User: Much of this site is hydrophobic, with charged residues nearby and a strand whose backbone offers hydrogen bonds. How can a binder cover the greasy surface while satisfying those polar groups? The target is a ubiquitin-like protease family profile domain-containing protein from Triticum.

Target sequence: MEKLMNPMLNHSDPANKLILQESNVGFSLLNASLVKMPVFKEKHWILITANFRAKIFDIMNPYYSADTFLPTISAVIYNFKVLFAATYGNSTSFNIGNFESRFVPAPKVNFRYDSGIFILQYVSKYKGLELQGFSNDDLQALRQKFLFEM

Starting 93-residue minibinder: DDDENEKLLKKFLKRMLKKSLEDEDLDEEEKKELKENVKILIAALLFSSGDEVYMIEYKIDGQIILTLFGVTKDDKGKIKEVLILQLIDDDDN

This is the structural model for those sequences.
């Protein structure tokens, strides 16, 4: 069961209603440009980003098909919308419920076990407009760097 | 500061790794691949988020909900980007 790796919290759970409050987290999401949410399911990673400048959710998928991920993507986006609105809805001039979603063109893995390091590159390189390309060869060197720094 | 952020990230990712390896359907090679991917994610959080790390833990209905926030700030100290990772674990016992 994949209940443990990055489903965005179920909005109906009482603890989830508090998770974004500044008194609980020590900071506020108000005025953030991007909120990046890596999601793990079925042995691979995908990145969902709330893009507040474009008022849309960006989805970056290291696989060619997202069909098995679509219900998970929808649930994460919905739960984030509900939690954000409950926490910040009176503090913003926009309605996050109206944000649509889109897939952003993104480099694809050659091997399924690389999706994690691809997500790291998506997080590092995506600034809200276009995701610049990168090669699989660059990632092998990066993998060794990260493992040594641990 | 940075030492405390590193401690929080390592603690979060130790739990994440432990829970990931409890999947009954994984063979030994798949467990090894998952362990390496989790370590890579730890390194990325330590390397790329950089500025501040926050962790919240709640226990409810026999579950532990652990949420980690990696916060990047602009040159003026305003929040620019937030990375959210979440782990939902069954309560021990």
């Amino acid at each position: 069961m994949e209940k443990l790796m990055n489903p965005m919290l179920n909005h109906s759970d009482p603890a989830n209603k508090l998770i974004l409050q500044e008194s609980n987290v020590g900071f506020s999401l108000l005025n953030a440009s991007l909120v990046k949410m890596p999601v793990f399911k079925e042995k691979h990673w995908i990145l969902i980003t709330a893009n507040f400048r474009a008022k849309i959710f960006d989805i970056m998928n290291p696989y060619y098909s997202a069909d098995t991920f679509l219900p998970t993507i929808s649930a994460v986006i919905y739960n984030f919308k509900v939690l954000f609105a409950a926490t910040y809805g009176n503090s913003t001039s926009f309605n996050i419920g109206n944000f649509e979603s889109r897939f952003v063109p993104a480099p694809k893995v050659n091997f399924r076990y690389d999706s994690g390091i691809f997500i790291l590159q998506y997080v590092s390189k995506y600034k809200g407009l276009e995701l610049q390309g990168f090669s699989n060869d660059d990632l092998q060197a990066l993998r060794q760097k990260f493992l040594f720094e641990m | 500061d940075d030492d405390e952020n590193e401690k929080l990230l390592k603690k979060f990712l130790k739990r994440m790794l432990k829970k990931s390896l409890e999947d009954e359907d994984l063979d030994e090679e798949e467990k090894k691949e998952l362990k390496e991917n989790v370590k890579i994610l730890i390194a990325a959080l330590l390397f790329s988020s950089g500025d501040e790390v926050y962790m919240i833990e709640y226990k409810i209905d026999g579950q532990i909900i652990l949420t980690l926030f990696g916060v990047t700030k602009d040159d003026k100290g305003k929040i620019k980007e937030v990375l959210i990772l979440q782990l939902i674990d069954d309560d021990d016992n």

Advisor: The binder's strand 3 pairs with the target's strand around L34 and K36. Strands 1 and 2 cover target I19, V25 and F27, while helix 2 lies against target W45, L120 and F146. All structures and binding effects here come from computer prediction, not laboratory measurement.

User: For the first trial, should I prioritize V38A, V71T and Q86E when choosing binders to make?

Advisor: No, predicted binding falls sharply. In the starting design, binder V38 grazes target M5, V71 rests on target F27, and Q86 hydrogen-bonds with target N6 and L9. The variant has no reliable placement, so the cause is unclear. The starting design remains the current lead.

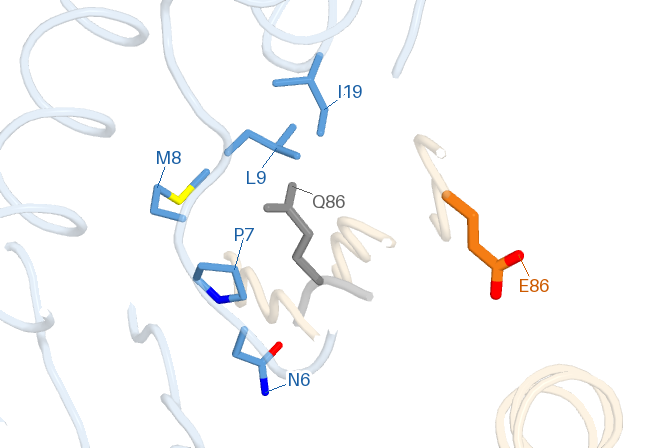
Q86E is overlaid on the earlier pose near target N6 and L9, with the old side chain gray, the new orange and target residues blue. Each close-up shows one of several predicted models, with close polar atoms joined by dashes; the text follows the consensus of the predictions, so the two can differ.

User: Say we engineer in L34D, A43H and L85I. Gain, loss, or no real change?

Advisor: A predicted gain, and all three enter the current lead. On helix 2, binder D34 hydrogen-bonds to the backbone of target M1, where leucine has no stable contact. H43 keeps alanine's contact with target F146, bonds to its backbone and reaches target L120. On strand 3, I85 meets target P38 as leucine does. The added hydrogen bonds may outweigh losing binder D90's salt bridge to target K3 and K39's packing against target L147.

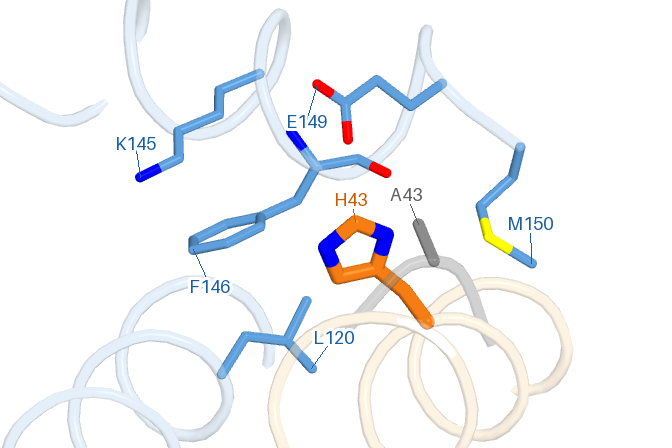
A43H is shown beside target L120 and F146.

User: Estimate whether V71I, Q86K and I88K improve, impair, or maintain binding.

Advisor: They likely impair it severely, by the prediction. In the current lead, V71 touches target F27, Q86 touches target L9, and I88 pairs its backbone with target L4. The variant cannot be placed with confidence, leaving no identifiable culprit.

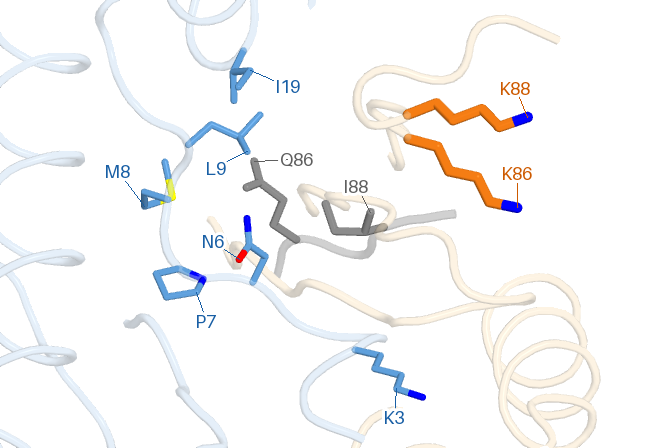
Q86K and I88K are overlaid on the earlier pose near target K3, N6 and L9.

User: Do A44L, T67F and I88K render the binder less effective?

Advisor: Yes, far less effective in the model. On helix 2, A44 only brushes target L120, whereas leucine reaches target P38, I119, L120 and V123. But the binder shifts: F67 on strand 2 gives up most of threonine's contact with target I19, K88 loses the pairing with target L4, and binder D34 and N37 leave target M1. These losses may outweigh the extra packing.

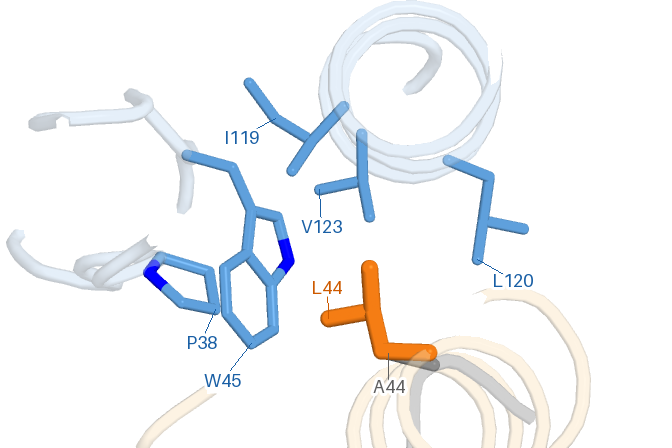
A44L is shown among target P38, I119, L120 and V123.

User: Should I prioritize N37S with A44K?

Advisor: No, expected binding drops steeply, with no dependable pose. Binder N37 sits against target M1 and F40 and hydrogen-bonds to W45, which serine may be too short to reach. Lysine at binder position 44 would probably bury a charge near target L120.

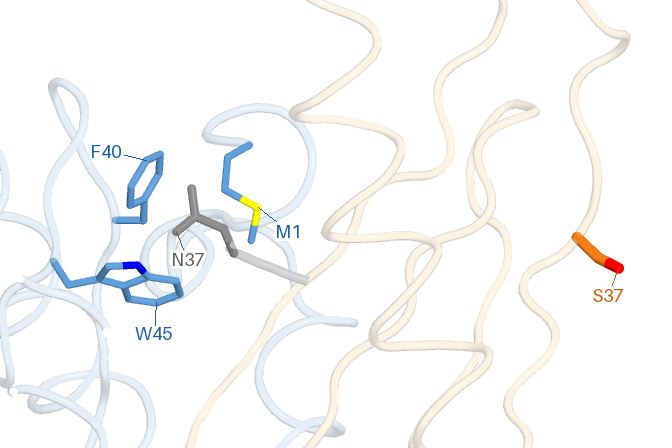
N37S is overlaid on the earlier pose near target M1, F40 and W45.

User: Suppose we introduce L83Q and I84W. Gain, loss, or no real change?

Advisor: A large predicted loss. On strand 3, L83 lies against target K36, P38 and V123, while I84 touches target V35 and pairs with K36's backbone. The variant's placement is uncertain, but glutamine may be too polar here, or tryptophan too bulky.

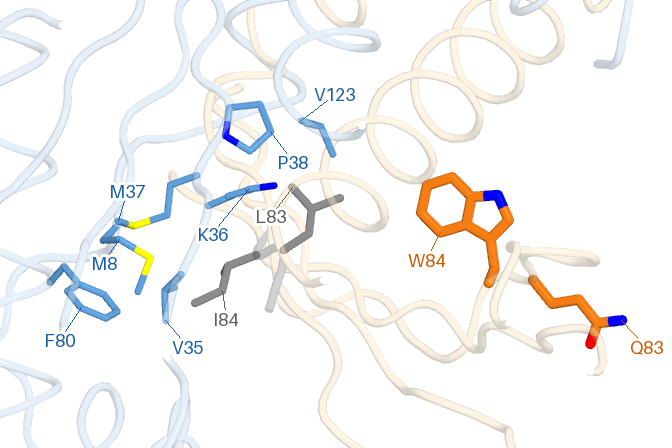
L83Q and I84W are overlaid on the earlier pose near target V35, K36, P38 and V123.

User: Would you estimate that V82D and Q86W improve, impair, or maintain binding?

Advisor: They are expected to impair it greatly, and no convincing complex emerges. Binder V82 nestles against target F27 and L29 while its backbone bonds to target L34 and K36. Aspartate would plausibly be costly to strip of water there, though replacing binder Q86 beside target L9 could also contribute.

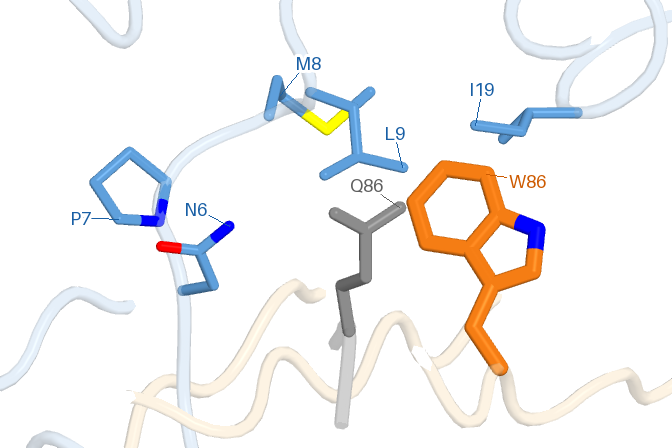
Q86W is overlaid on the earlier pose near target N6 and L9.

User: Do L41F, K80M and E81R make the binder less effective?

Advisor: Yes, much less effective as modelled, with no trustworthy pose. Binder L41 touches target M1, M5 and W45, and K80 makes backbone bonds to target S33 and L34. Binder E81 forms salt bridges with target K36 and K127, so arginine may turn attraction into repulsion, although this trial does not isolate it.

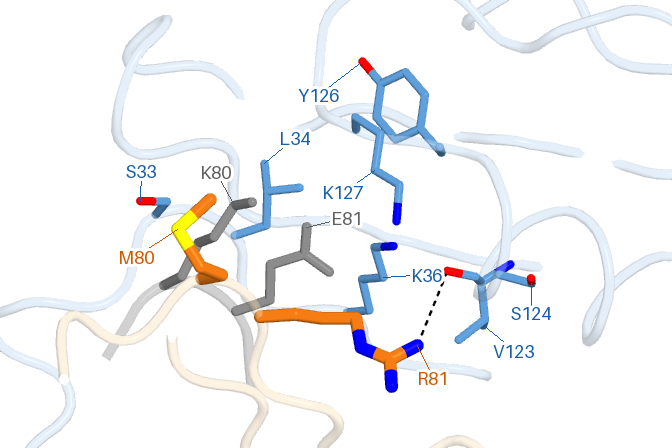
E81R and K80M are shown near target S33, L34, K36 and K127.

User: Should K39R with A44L be a priority?

Advisor: Yes, predicted binding rises, and both join the current lead. K39 only skims target L147 and M150, whereas arginine rests on L147 and hydrogen-bonds to its backbone. L44 extends from alanine's faint contact into the hydrophobic patch of target P38, W45, L120 and V123. Binder I40 also gains target I117, while N37 loses its packing on target W45. Since A44L also appears alongside T67F and I88K in a large loss, its companions seem to matter.

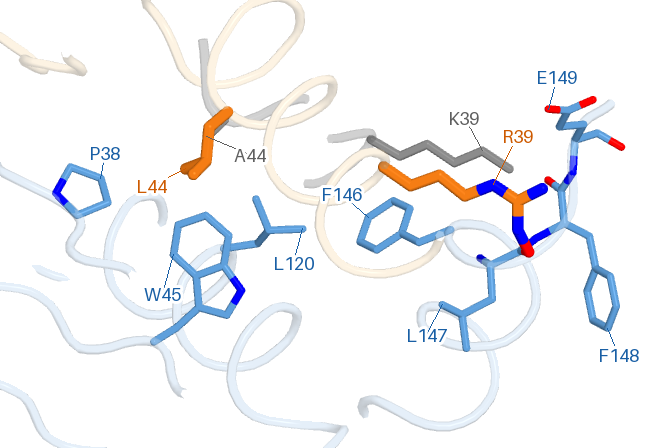
K39R and A44L are shown with target P38, W45, L120 and L147.

User: Say we add L83V and Q86K. Gain, loss, or neither?

Advisor: A heavy computed loss. V83 no longer holds leucine's contacts with target K36, P38 and V123, and K86 loses glutamine's backbone pairing with target N6. Binder I88 also slips off N6. Valine may be too short to help seat strand 3.

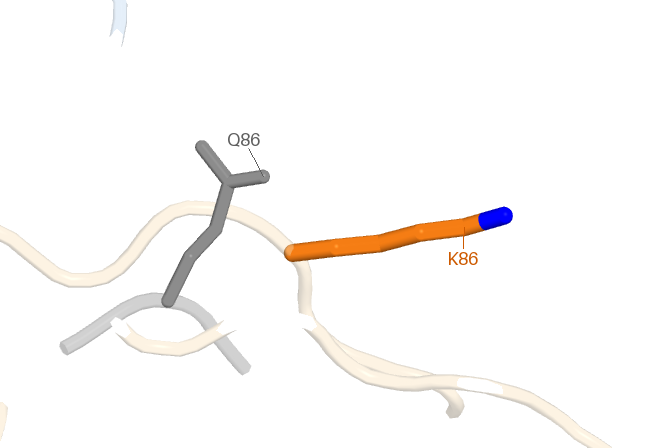
Q86K is shown with the earlier binder overlaid on the new pose and no target residue close enough to draw.

User: Estimate the effect of E36F, Y54K and I88K: improved, impaired, or maintained?

Advisor: Predicted binding is about maintained, so the current lead stays. On helix 2, F36 trades glutamate's salt bridge with target R143 for packing on target I117 and F146, and removes a like charge near target D114. On strand 1, K54 keeps target F27 but loses tyrosine's contacts with V25 and G26. K88 preserves the backbone bond to target L4. The gains and losses may cancel.

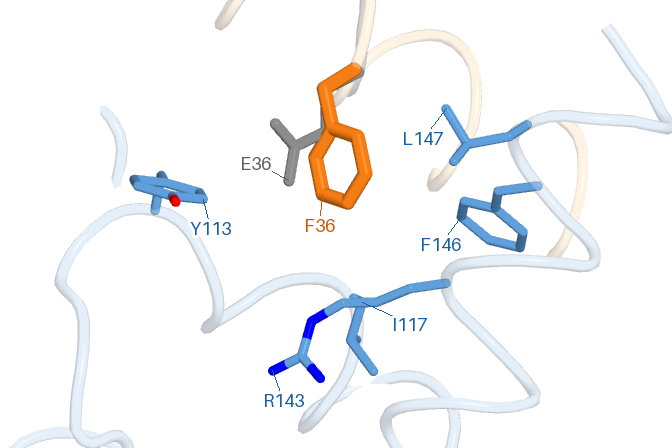
E36F is shown near target I117, R143 and F146.

User: Do R39E and E81F leave the binder less effective?

Advisor: Yes, the prediction is far poorer and gives no clear arrangement. Glutamate cannot donate a hydrogen bond to target L147's backbone as R39 can, and phenylalanine cannot replace E81's salt bridges to target K36 and K127. Either could matter.

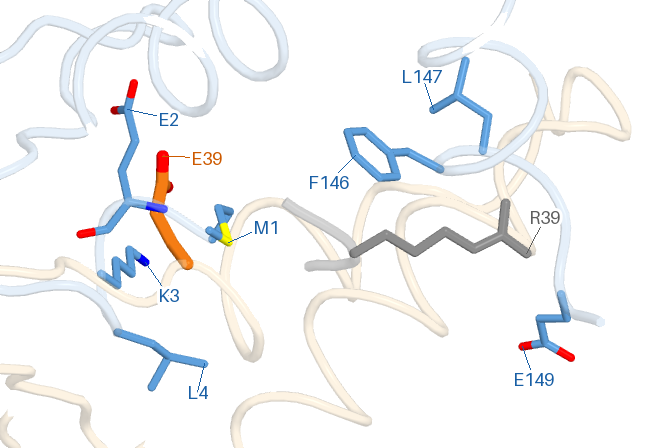
R39E is overlaid on the earlier pose near target F146, L147 and E149.

User: Should I prioritize L41M, Y54F and K80Q?

Advisor: No, modelled binding falls. M41 rests on target M5 and W45, where leucine now only grazes M1 and W45. F54 keeps target G26 and F27 but loses V25, and Q80 retains lysine's backbone bonds. These contacts do not clearly explain the decline.

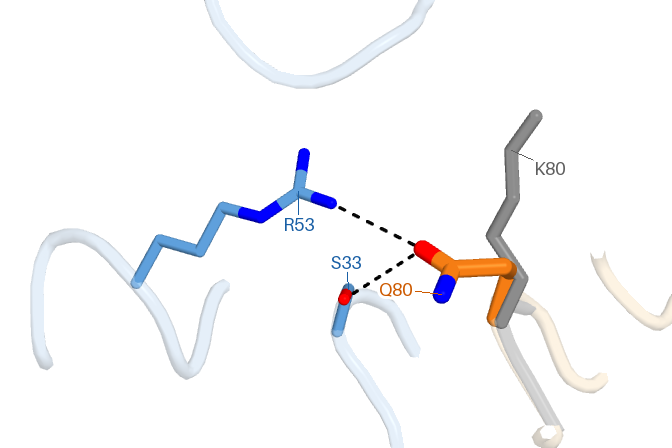
K80Q is shown near target S33 and R53.

User: Say we build in Y54K, V71I and Q86K. Gain, loss, or no real change?

Advisor: No real change is predicted, and the current lead stands. K54 keeps only target F27, which I71 touches as valine does. K86 exchanges backbone pairing with target N6 for a hydrogen bond to target N16. Q86K is thus tolerated here, despite appearing in much poorer combinations.

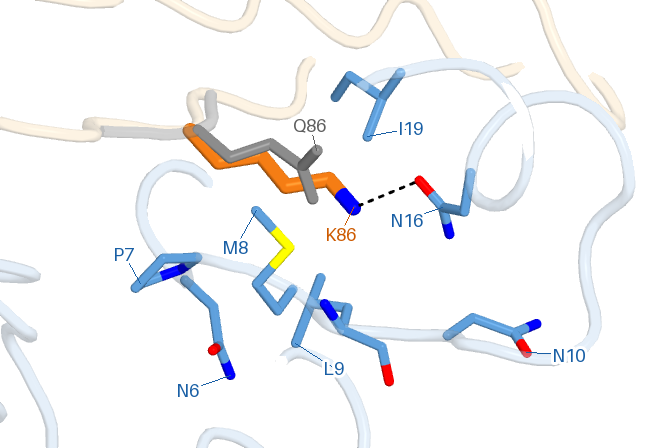
Q86K is shown near target N6, L9 and N16.

User: Estimate whether L44V, F69Y and E81D improve, impair, or maintain binding.

Advisor: They likely impair it badly, and the prediction settles on no reliable pose. Valine may fall short of the patch L44 fills. Tyrosine adds a hydroxyl where binder F69 meets hydrophobic target I19, L20, V25 and F27. Aspartate keeps E81's charge but may not reach target K36 and K127. The trial cannot separate these possibilities.

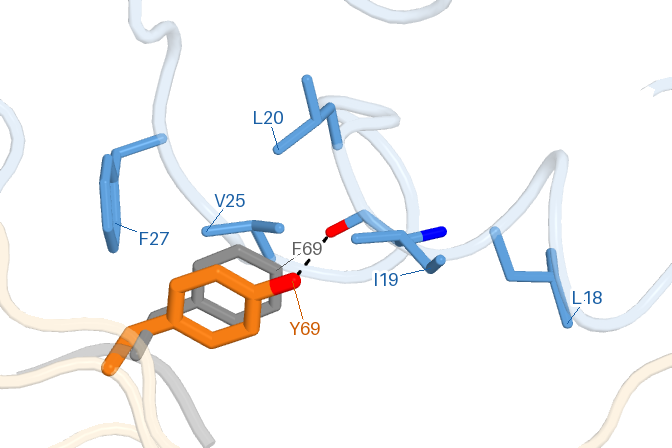
F69Y is overlaid on the earlier pose near target I19, L20, V25 and F27.

User: Which design comes out best, and what does this target want?

Advisor: The best carries the substitutions L34D, K39R, A43H, A44L and L85I, with far better predicted binding than the start and a confidently modelled interface.

Final sequence: DDDENEKLLKKFLKRMLKKSLEDEDLDEEEKKEDKENVRILIHLLLFSSGDEVYMIEYKIDGQIILTLFGVTKDDKGKIKEVLIIQLIDDDDN

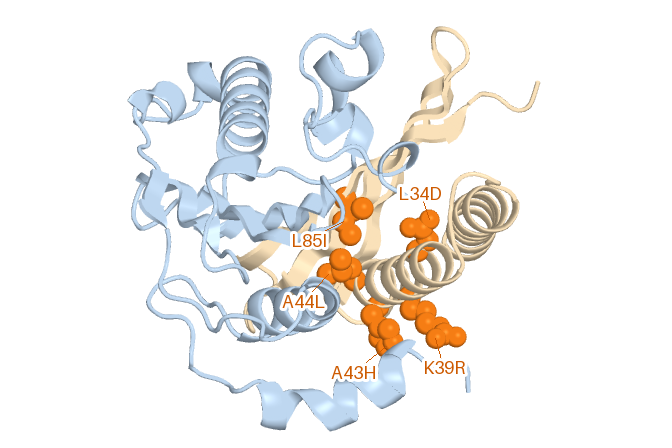
The final complex shows the target in pale blue, the binder in pale orange and side chains that differ from the start as orange spheres.

The predictions favor a binder strand paired with the target's backbone, carrying hydrophobic V82, L83 and I84, with E81 reaching target K36 and K127. Beside it, binder Y54, F69 and V71 cover the surface around target F27. On helix 2, they favor L44 against target W45 and L120, with N37, R39 and H43 offering both packing and hydrogen-bonding groups. Binder positions 36, 54, 71, 86 and 88 accept some changes, depending on context.

They disfavor combinations that put charge at binder positions 44 or 82, shorten 37, 44 or 83, add polarity at 69 or 83, enlarge 67 or 84, or replace E81. Because every trial combines substitutions, each preference remains an inference.